Student: The target is a 3',5'-cyclic-nucleotide phosphodiesterase from Hyphomicrobiaceae.

Target sequence: MNSIQRSGMVVAFVSAMGLSALLSGAHAQANCVKYGNLALKQAREYEQRKCGPMDARWSTDLKAHISWCSSVGPTQWRGELKKRAEVLSKCAG

Starting nanobody: QVQLQESGGGLVQAGGSLRLSCKASGITVSKLLITWYRQAPGKERELVALIVDPSRRLTVDSVKGRFTISRDNVQNTVYLEMNNLKPEDTAVYYCNADDLYGSEEYWGQGTQVTVSS

Tutor: Every structure and binding effect here is computed, not measured.

Student: Does S103N in the binder damage binding?

Tutor: It does; predicted binding suffers. Numbering sequentially along each chain, Ser103 lies in CDR3, against target Lys82. With asparagine, the binder has no reliable pose, so the cause is uncertain. The start remains the working design.

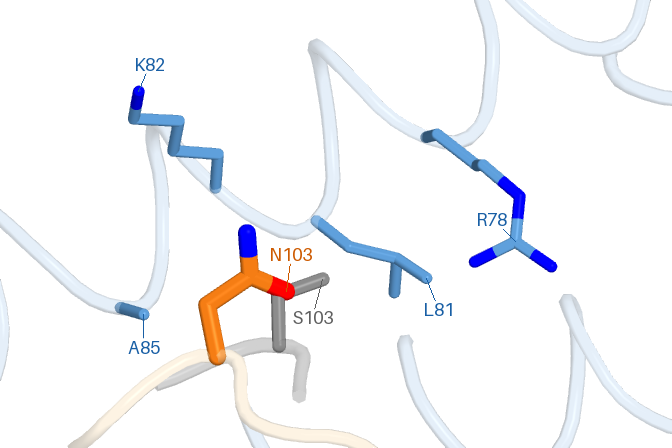
S103N near target Lys82 and Ala85, with the old side chain gray, the new orange and target residues blue. In every panel, a dashed line is a polar contact in that particular model; some don't hold up in repeat predictions, and the text doesn't count them.

Student: What happens if D98E goes in?

Tutor: Predicted binding decreases, so it is dropped. Asp98 in CDR3 forms a salt bridge with target Lys34 and touches Leu38. Glutamate keeps the charge but leaves the pose uncertain, suggesting that length matters too.

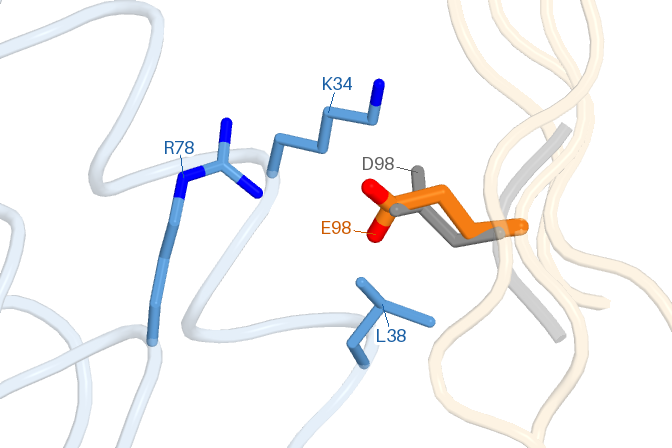
D98E with target Lys34, Leu38 and Arg78.

Student: Do L32T, V52F and L58E make it bind better?

Tutor: No, it is predicted to bind worse. CDR1's Leu32 has no steady contact, while CDR2's Val52 meets target Asn37 and Lys41, and Leu58 meets target Val33. Bulk or charge may spoil that packing, but the variant cannot be placed reliably and is discarded.

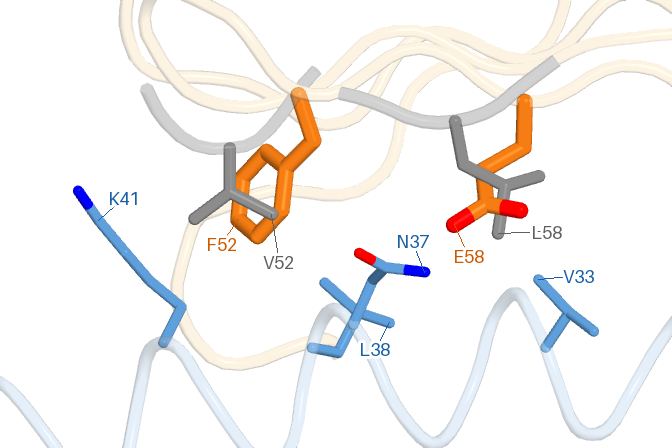
V52F and L58E with target Val33, Asn37 and Lys41.

Student: With R56K, D98V and Y101R, would the complex be more or less stable?

Tutor: Less stable, by prediction, with no dependable pose. Lysine keeps CDR2's positive charge near target Arg44, and valine removes an acid serving target Lys34. Also gone is CDR3's Tyr101, which hydrogen-bonds to target Glu45 and Arg49. Their effects cannot be separated, and none stays.

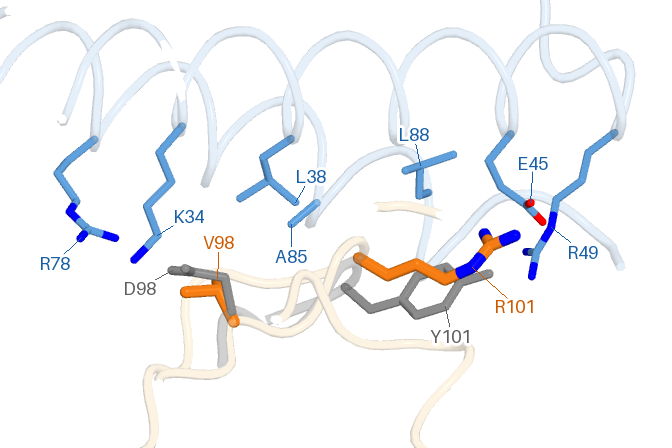
Y101R and D98V overlaid on the earlier pose, with target Lys34, Glu45 and Arg49.

Student: Assess whether G102Y damages binding.

Tutor: It doesn't; predicted binding holds steady. Glycine and tyrosine alike only graze target Ala85 from CDR3, so the ring seems tolerated without adding anything. Gly102 stays.

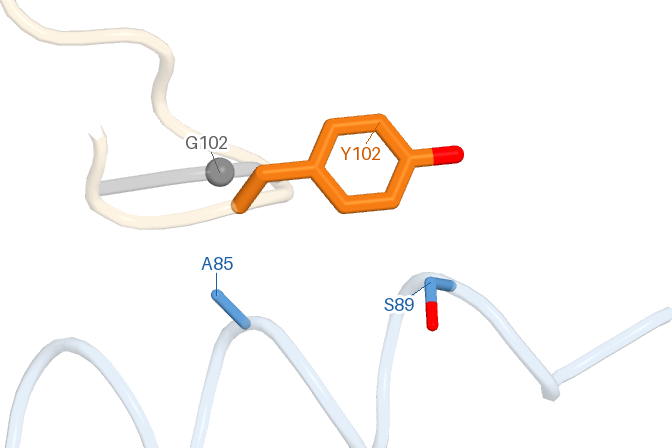
G102Y with target Ala85 and Ser89.

Student: Suppose L33N, D98Y and Y101I go in. What happens?

Tutor: Predicted binding falls sharply, and they are dropped. Leu33 in CDR1 rests on target Lys34, Asn37 and Leu38. It turns polar as the binder loses Asp98's charge and Tyr101's hydroxyl. Each could matter, but no trustworthy pose shows which.

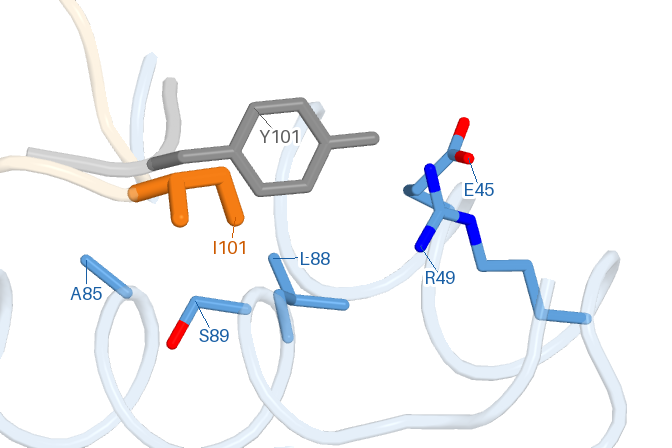
Y101I overlaid on the earlier pose, with target Glu45, Arg49 and Leu88.

Student: Do L33A, D98N and L100I improve binding?

Tutor: No, predicted binding is worse and the pose unclear, so none is kept. CDR3's Leu100 lies against target Lys41 and Gln42, and isoleucine branches differently. Alanine offers less packing surface, and asparagine cannot form Asp98's salt bridge.

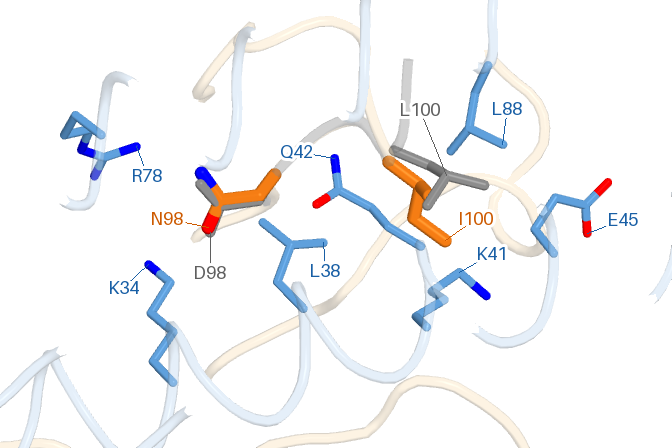
L100I and D98N overlaid on the earlier pose, with target Lys34, Lys41 and Gln42.

Student: Would T35I make the complex more or less stable?

Tutor: About equally stable, as modelled. CDR1's Thr35 only brushes target Lys34, whereas isoleucine presses against it. The pose shifts: binder Asp98 gains packing on that lysine while Leu33 and Leu50 lose theirs, perhaps an even trade. Thr35 stays.

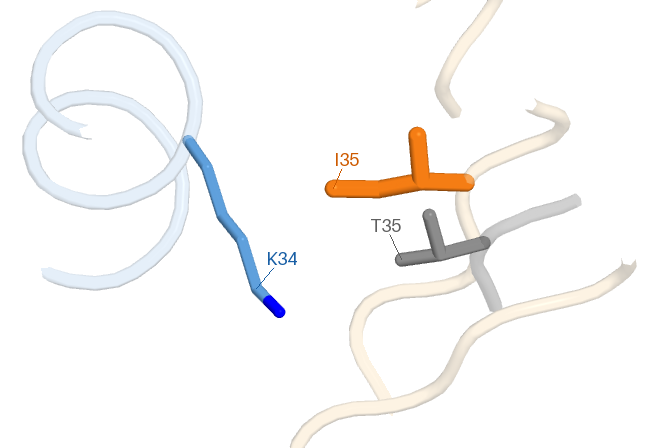
T35I with target Lys34.

Student: Do V52L, D98R and S103I damage binding?

Tutor: They do; predicted binding suffers badly, and they are discarded. Two small contact residues grow, and an acid facing target Lys34 turns positive. Repulsion is plausible, though the new contacts are unresolved.

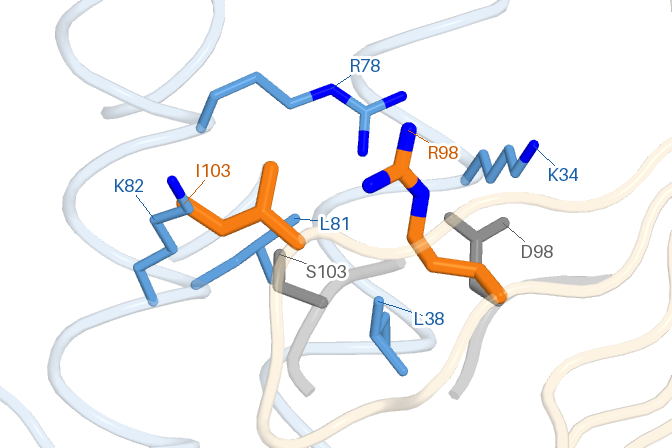
D98R and S103I overlaid on the earlier pose, with target Lys34, Arg78 and Lys82.

Student: What happens with V52A, R56T and Y101R?

Tutor: Predicted binding decreases, leaving the working design unchanged. Alanine trims the side chain meeting target Asn37 and Lys41. Threonine removes a like charge near target Arg44, but may forfeit contact with target Leu40. Without a credible pose, Arg101's part is unknown.

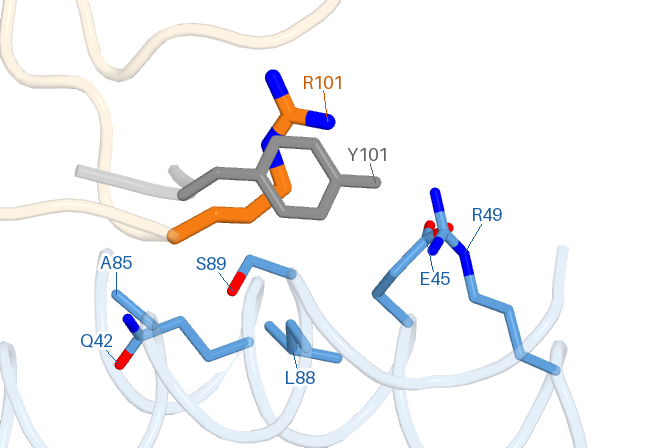
Y101R overlaid on the earlier pose, with target Glu45, Arg49 and Leu88.

Student: Quick question: does L100E make it bind better?

Tutor: Yes, predicted binding goes up, and this becomes the working design. The contacts don't explain it. Glutamate only skims target Lys41 and Gln42, and the backbone hydrogen bond to Gln42 passes to binder Tyr101. Hydrogen bonds to target Lys41 and Glu45 disappear, as does packing on Lys82. An acid may simply suit this positive neighbourhood.

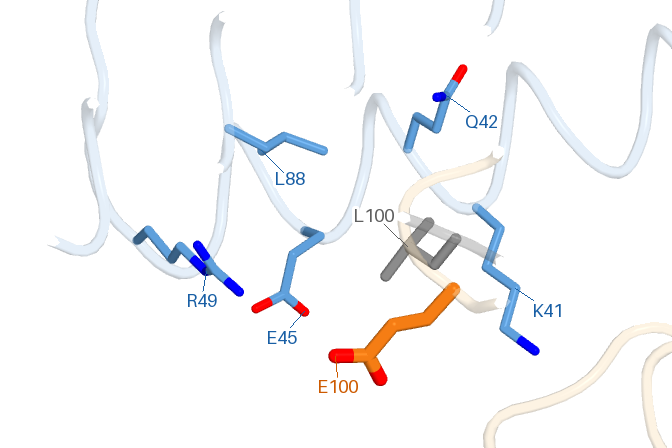
L100E with target Lys41, Gln42 and Arg49.

Student: With K31D, is the complex more or less stable?

Tutor: About equally stable in the prediction. CDR1's Lys31 hardly reaches target Lys41, and aspartate finds no lasting partner, so the position looks peripheral. Lys31 stays.

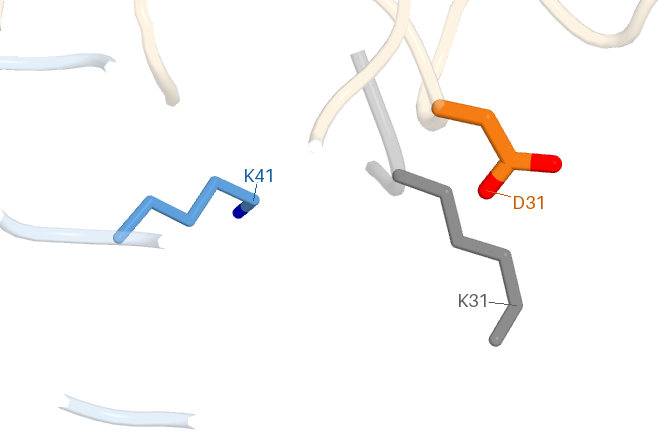
K31D with target Lys41.

Student: Assess whether D98R alone damages binding.

Tutor: It does, severely, according to the prediction. In the working design, Asp98 bridges both target Lys34 and Arg78. Arginine yields no convincing pose, probably because it brings extra length and positive charge to two positive partners. Asp98 stays.

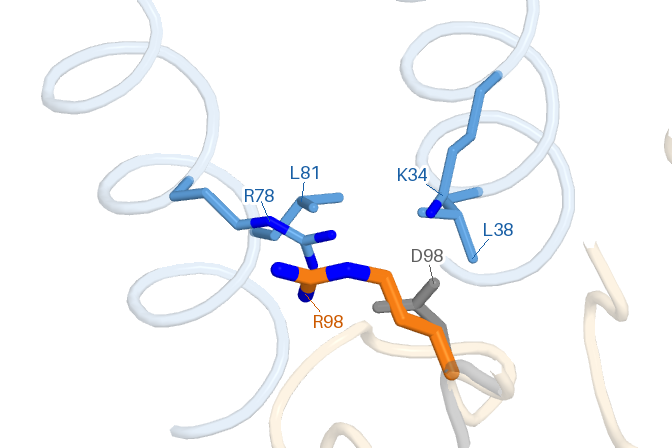
D98R overlaid on the earlier pose, with target Lys34 and Arg78.

Student: What happens if P54D, R56T and Y101R are introduced?

Tutor: Predicted binding increases greatly, and all three enter the working design. In CDR2, neither proline nor aspartate at 54 makes steady contact, while Thr56 grazes target Asn37 and removes the like charge near target Arg44. Arg101 keeps the backbone hydrogen bond to target Gln42 and packing on Leu88, and gains a salt bridge to Glu45, though it lies near positive Arg49. This round cannot divide the credit.

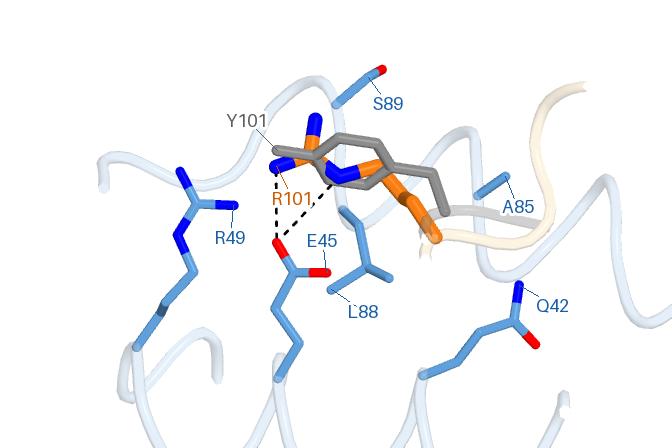
Y101R with target Gln42, Glu45, Arg49 and Leu88.

Student: Do L33M, T35D and G102V improve binding?

Tutor: No, predicted binding is far worse, so they are dropped. Leu33 contacts target Lys34 and Leu38, and binder Thr35 now hydrogen-bonds to that lysine. The replacements might disturb this fit, or valine might strain CDR3, but the pose is too uncertain to tell.

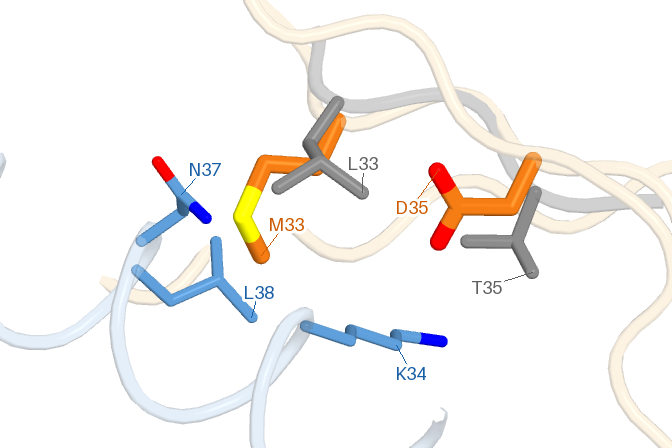
L33M and T35D overlaid on the earlier pose, with target Lys34 and Leu38.

Student: Would L33E, T35S and L50Q leave the complex more or less stable?

Tutor: Less stable, as computed, so none stays. Glu33 gains a salt bridge to target Lys41, and CDR2's Gln50 adds hydrogen bonds to target Asn37 and the Lys34 backbone. However, that lysine loses Leu33's packing and Thr35's hydrogen bond, and nearby contacts rearrange. The new polar bonds may not repay those losses and the cost of shedding water.

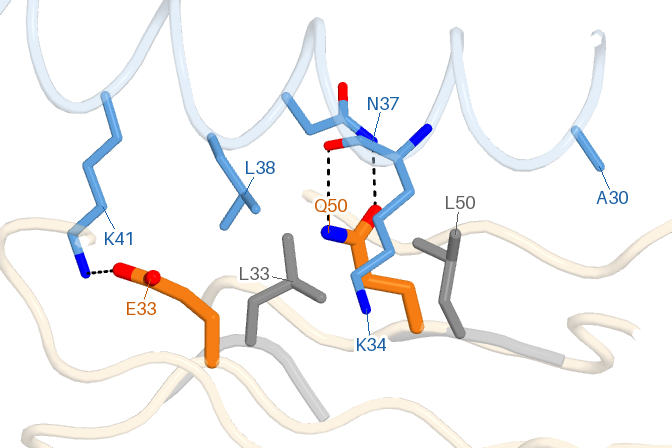
L33E and L50Q with target Lys34, Asn37 and Lys41.

Student: Do N96R, S103A and E105I damage binding?

Tutor: They do; predicted binding suffers greatly, with no clear pose, and they are discarded. In CDR3, Asn96 hydrogen-bonds to target Lys34, Glu105 pairs with target Arg78, and Ser103 only brushes target Ala85. Adding a positive charge and removing an acid probably suits this basic patch poorly.

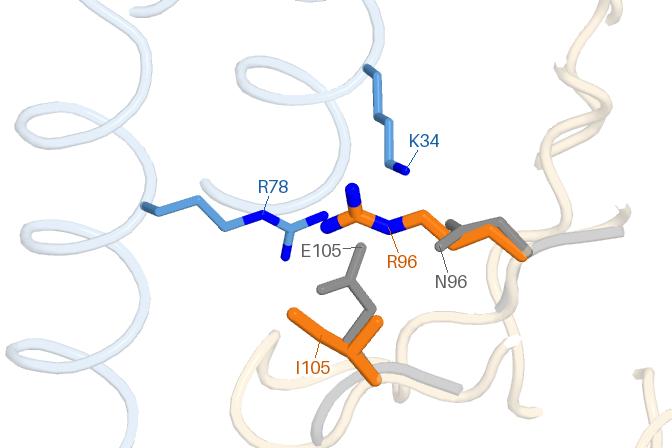
N96R and E105I overlaid on the earlier pose, with target Lys34 and Arg78.

Student: What happens with E100M, S103L and E105Y?

Tutor: Predicted binding drops steeply, so none is kept. Position 103 grows, and the binder loses the acids beside target Lys41 and Arg78. Lost charge pairing is a reasonable guess, though the variant's contacts are undetermined.

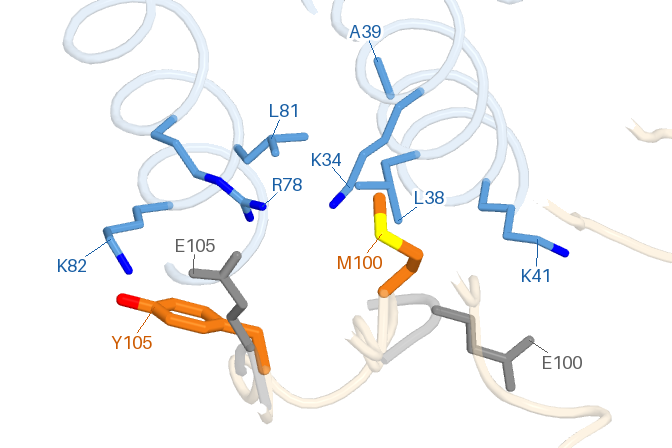
E100M and E105Y overlaid on the earlier pose, with target Lys41 and Arg78.

Student: Does R101Y make it bind better?

Tutor: No, it is predicted to bind worse, so Arg101 stays. Tyrosine keeps the backbone bond to target Gln42, but merely touches Glu45 and loses Leu88. This isolates a benefit from arginine, plausibly its salt bridge. That benefit may depend on context, since both earlier variants pairing Arg101 with Leu100 and other replacements fare worse.

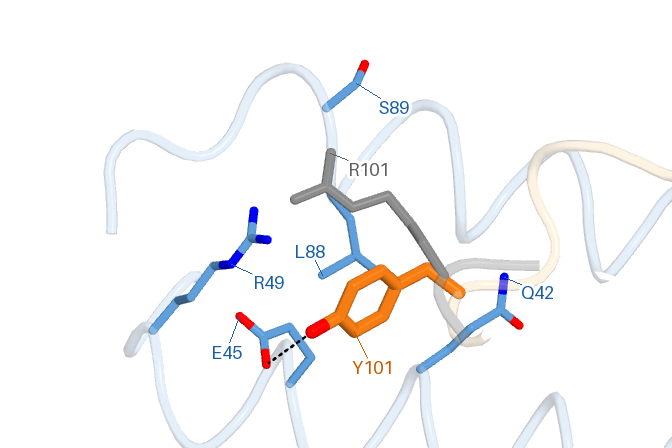
R101Y with target Gln42, Glu45 and Leu88.

Student: Which design is best overall?

Tutor: The one carrying P54D, R56T, L100E and Y101R. It is predicted to bind far better than the start, with moderate confidence in its interface.

Final sequence: QVQLQESGGGLVQAGGSLRLSCKASGITVSKLLITWYRQAPGKERELVALIVDDSTRLTVDSVKGRFTISRDNVQNTVYLEMNNLKPEDTAVYYCNADDERGSEEYWGQGTQVTVSS

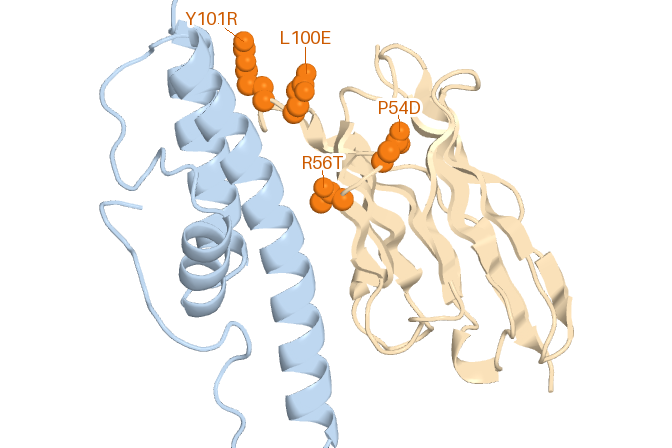
The final complex, with the target pale blue, the binder pale orange and changed side chains as orange spheres.

Student: What does this target want from a binder?

Tutor: The predictions favor acids facing its basic helical surface: a short aspartate at 98 for target Lys34 and Arg78, glutamate at 105 for Arg78, and glutamate at 100 near Lys41. Target Lys34 is central, with hydrogen bonds from binder Thr35, Tyr37 and Asn96 and nonpolar packing from Leu33, Leu47 and Leu50. Binder Val52 and Leu58 extend that packing to target Asn37 and Val33. Arginine suits 101, where it reaches target Glu45.

Single replacements support the choices at 98, 100 and 101, and serine over asparagine at 103; most other preferences rest on contacts or grouped changes. The predictions argue against lengthening Asp98 or reversing its charge, stripping CDR3 of acids, and trading the leucines around target Lys34 for polar side chains.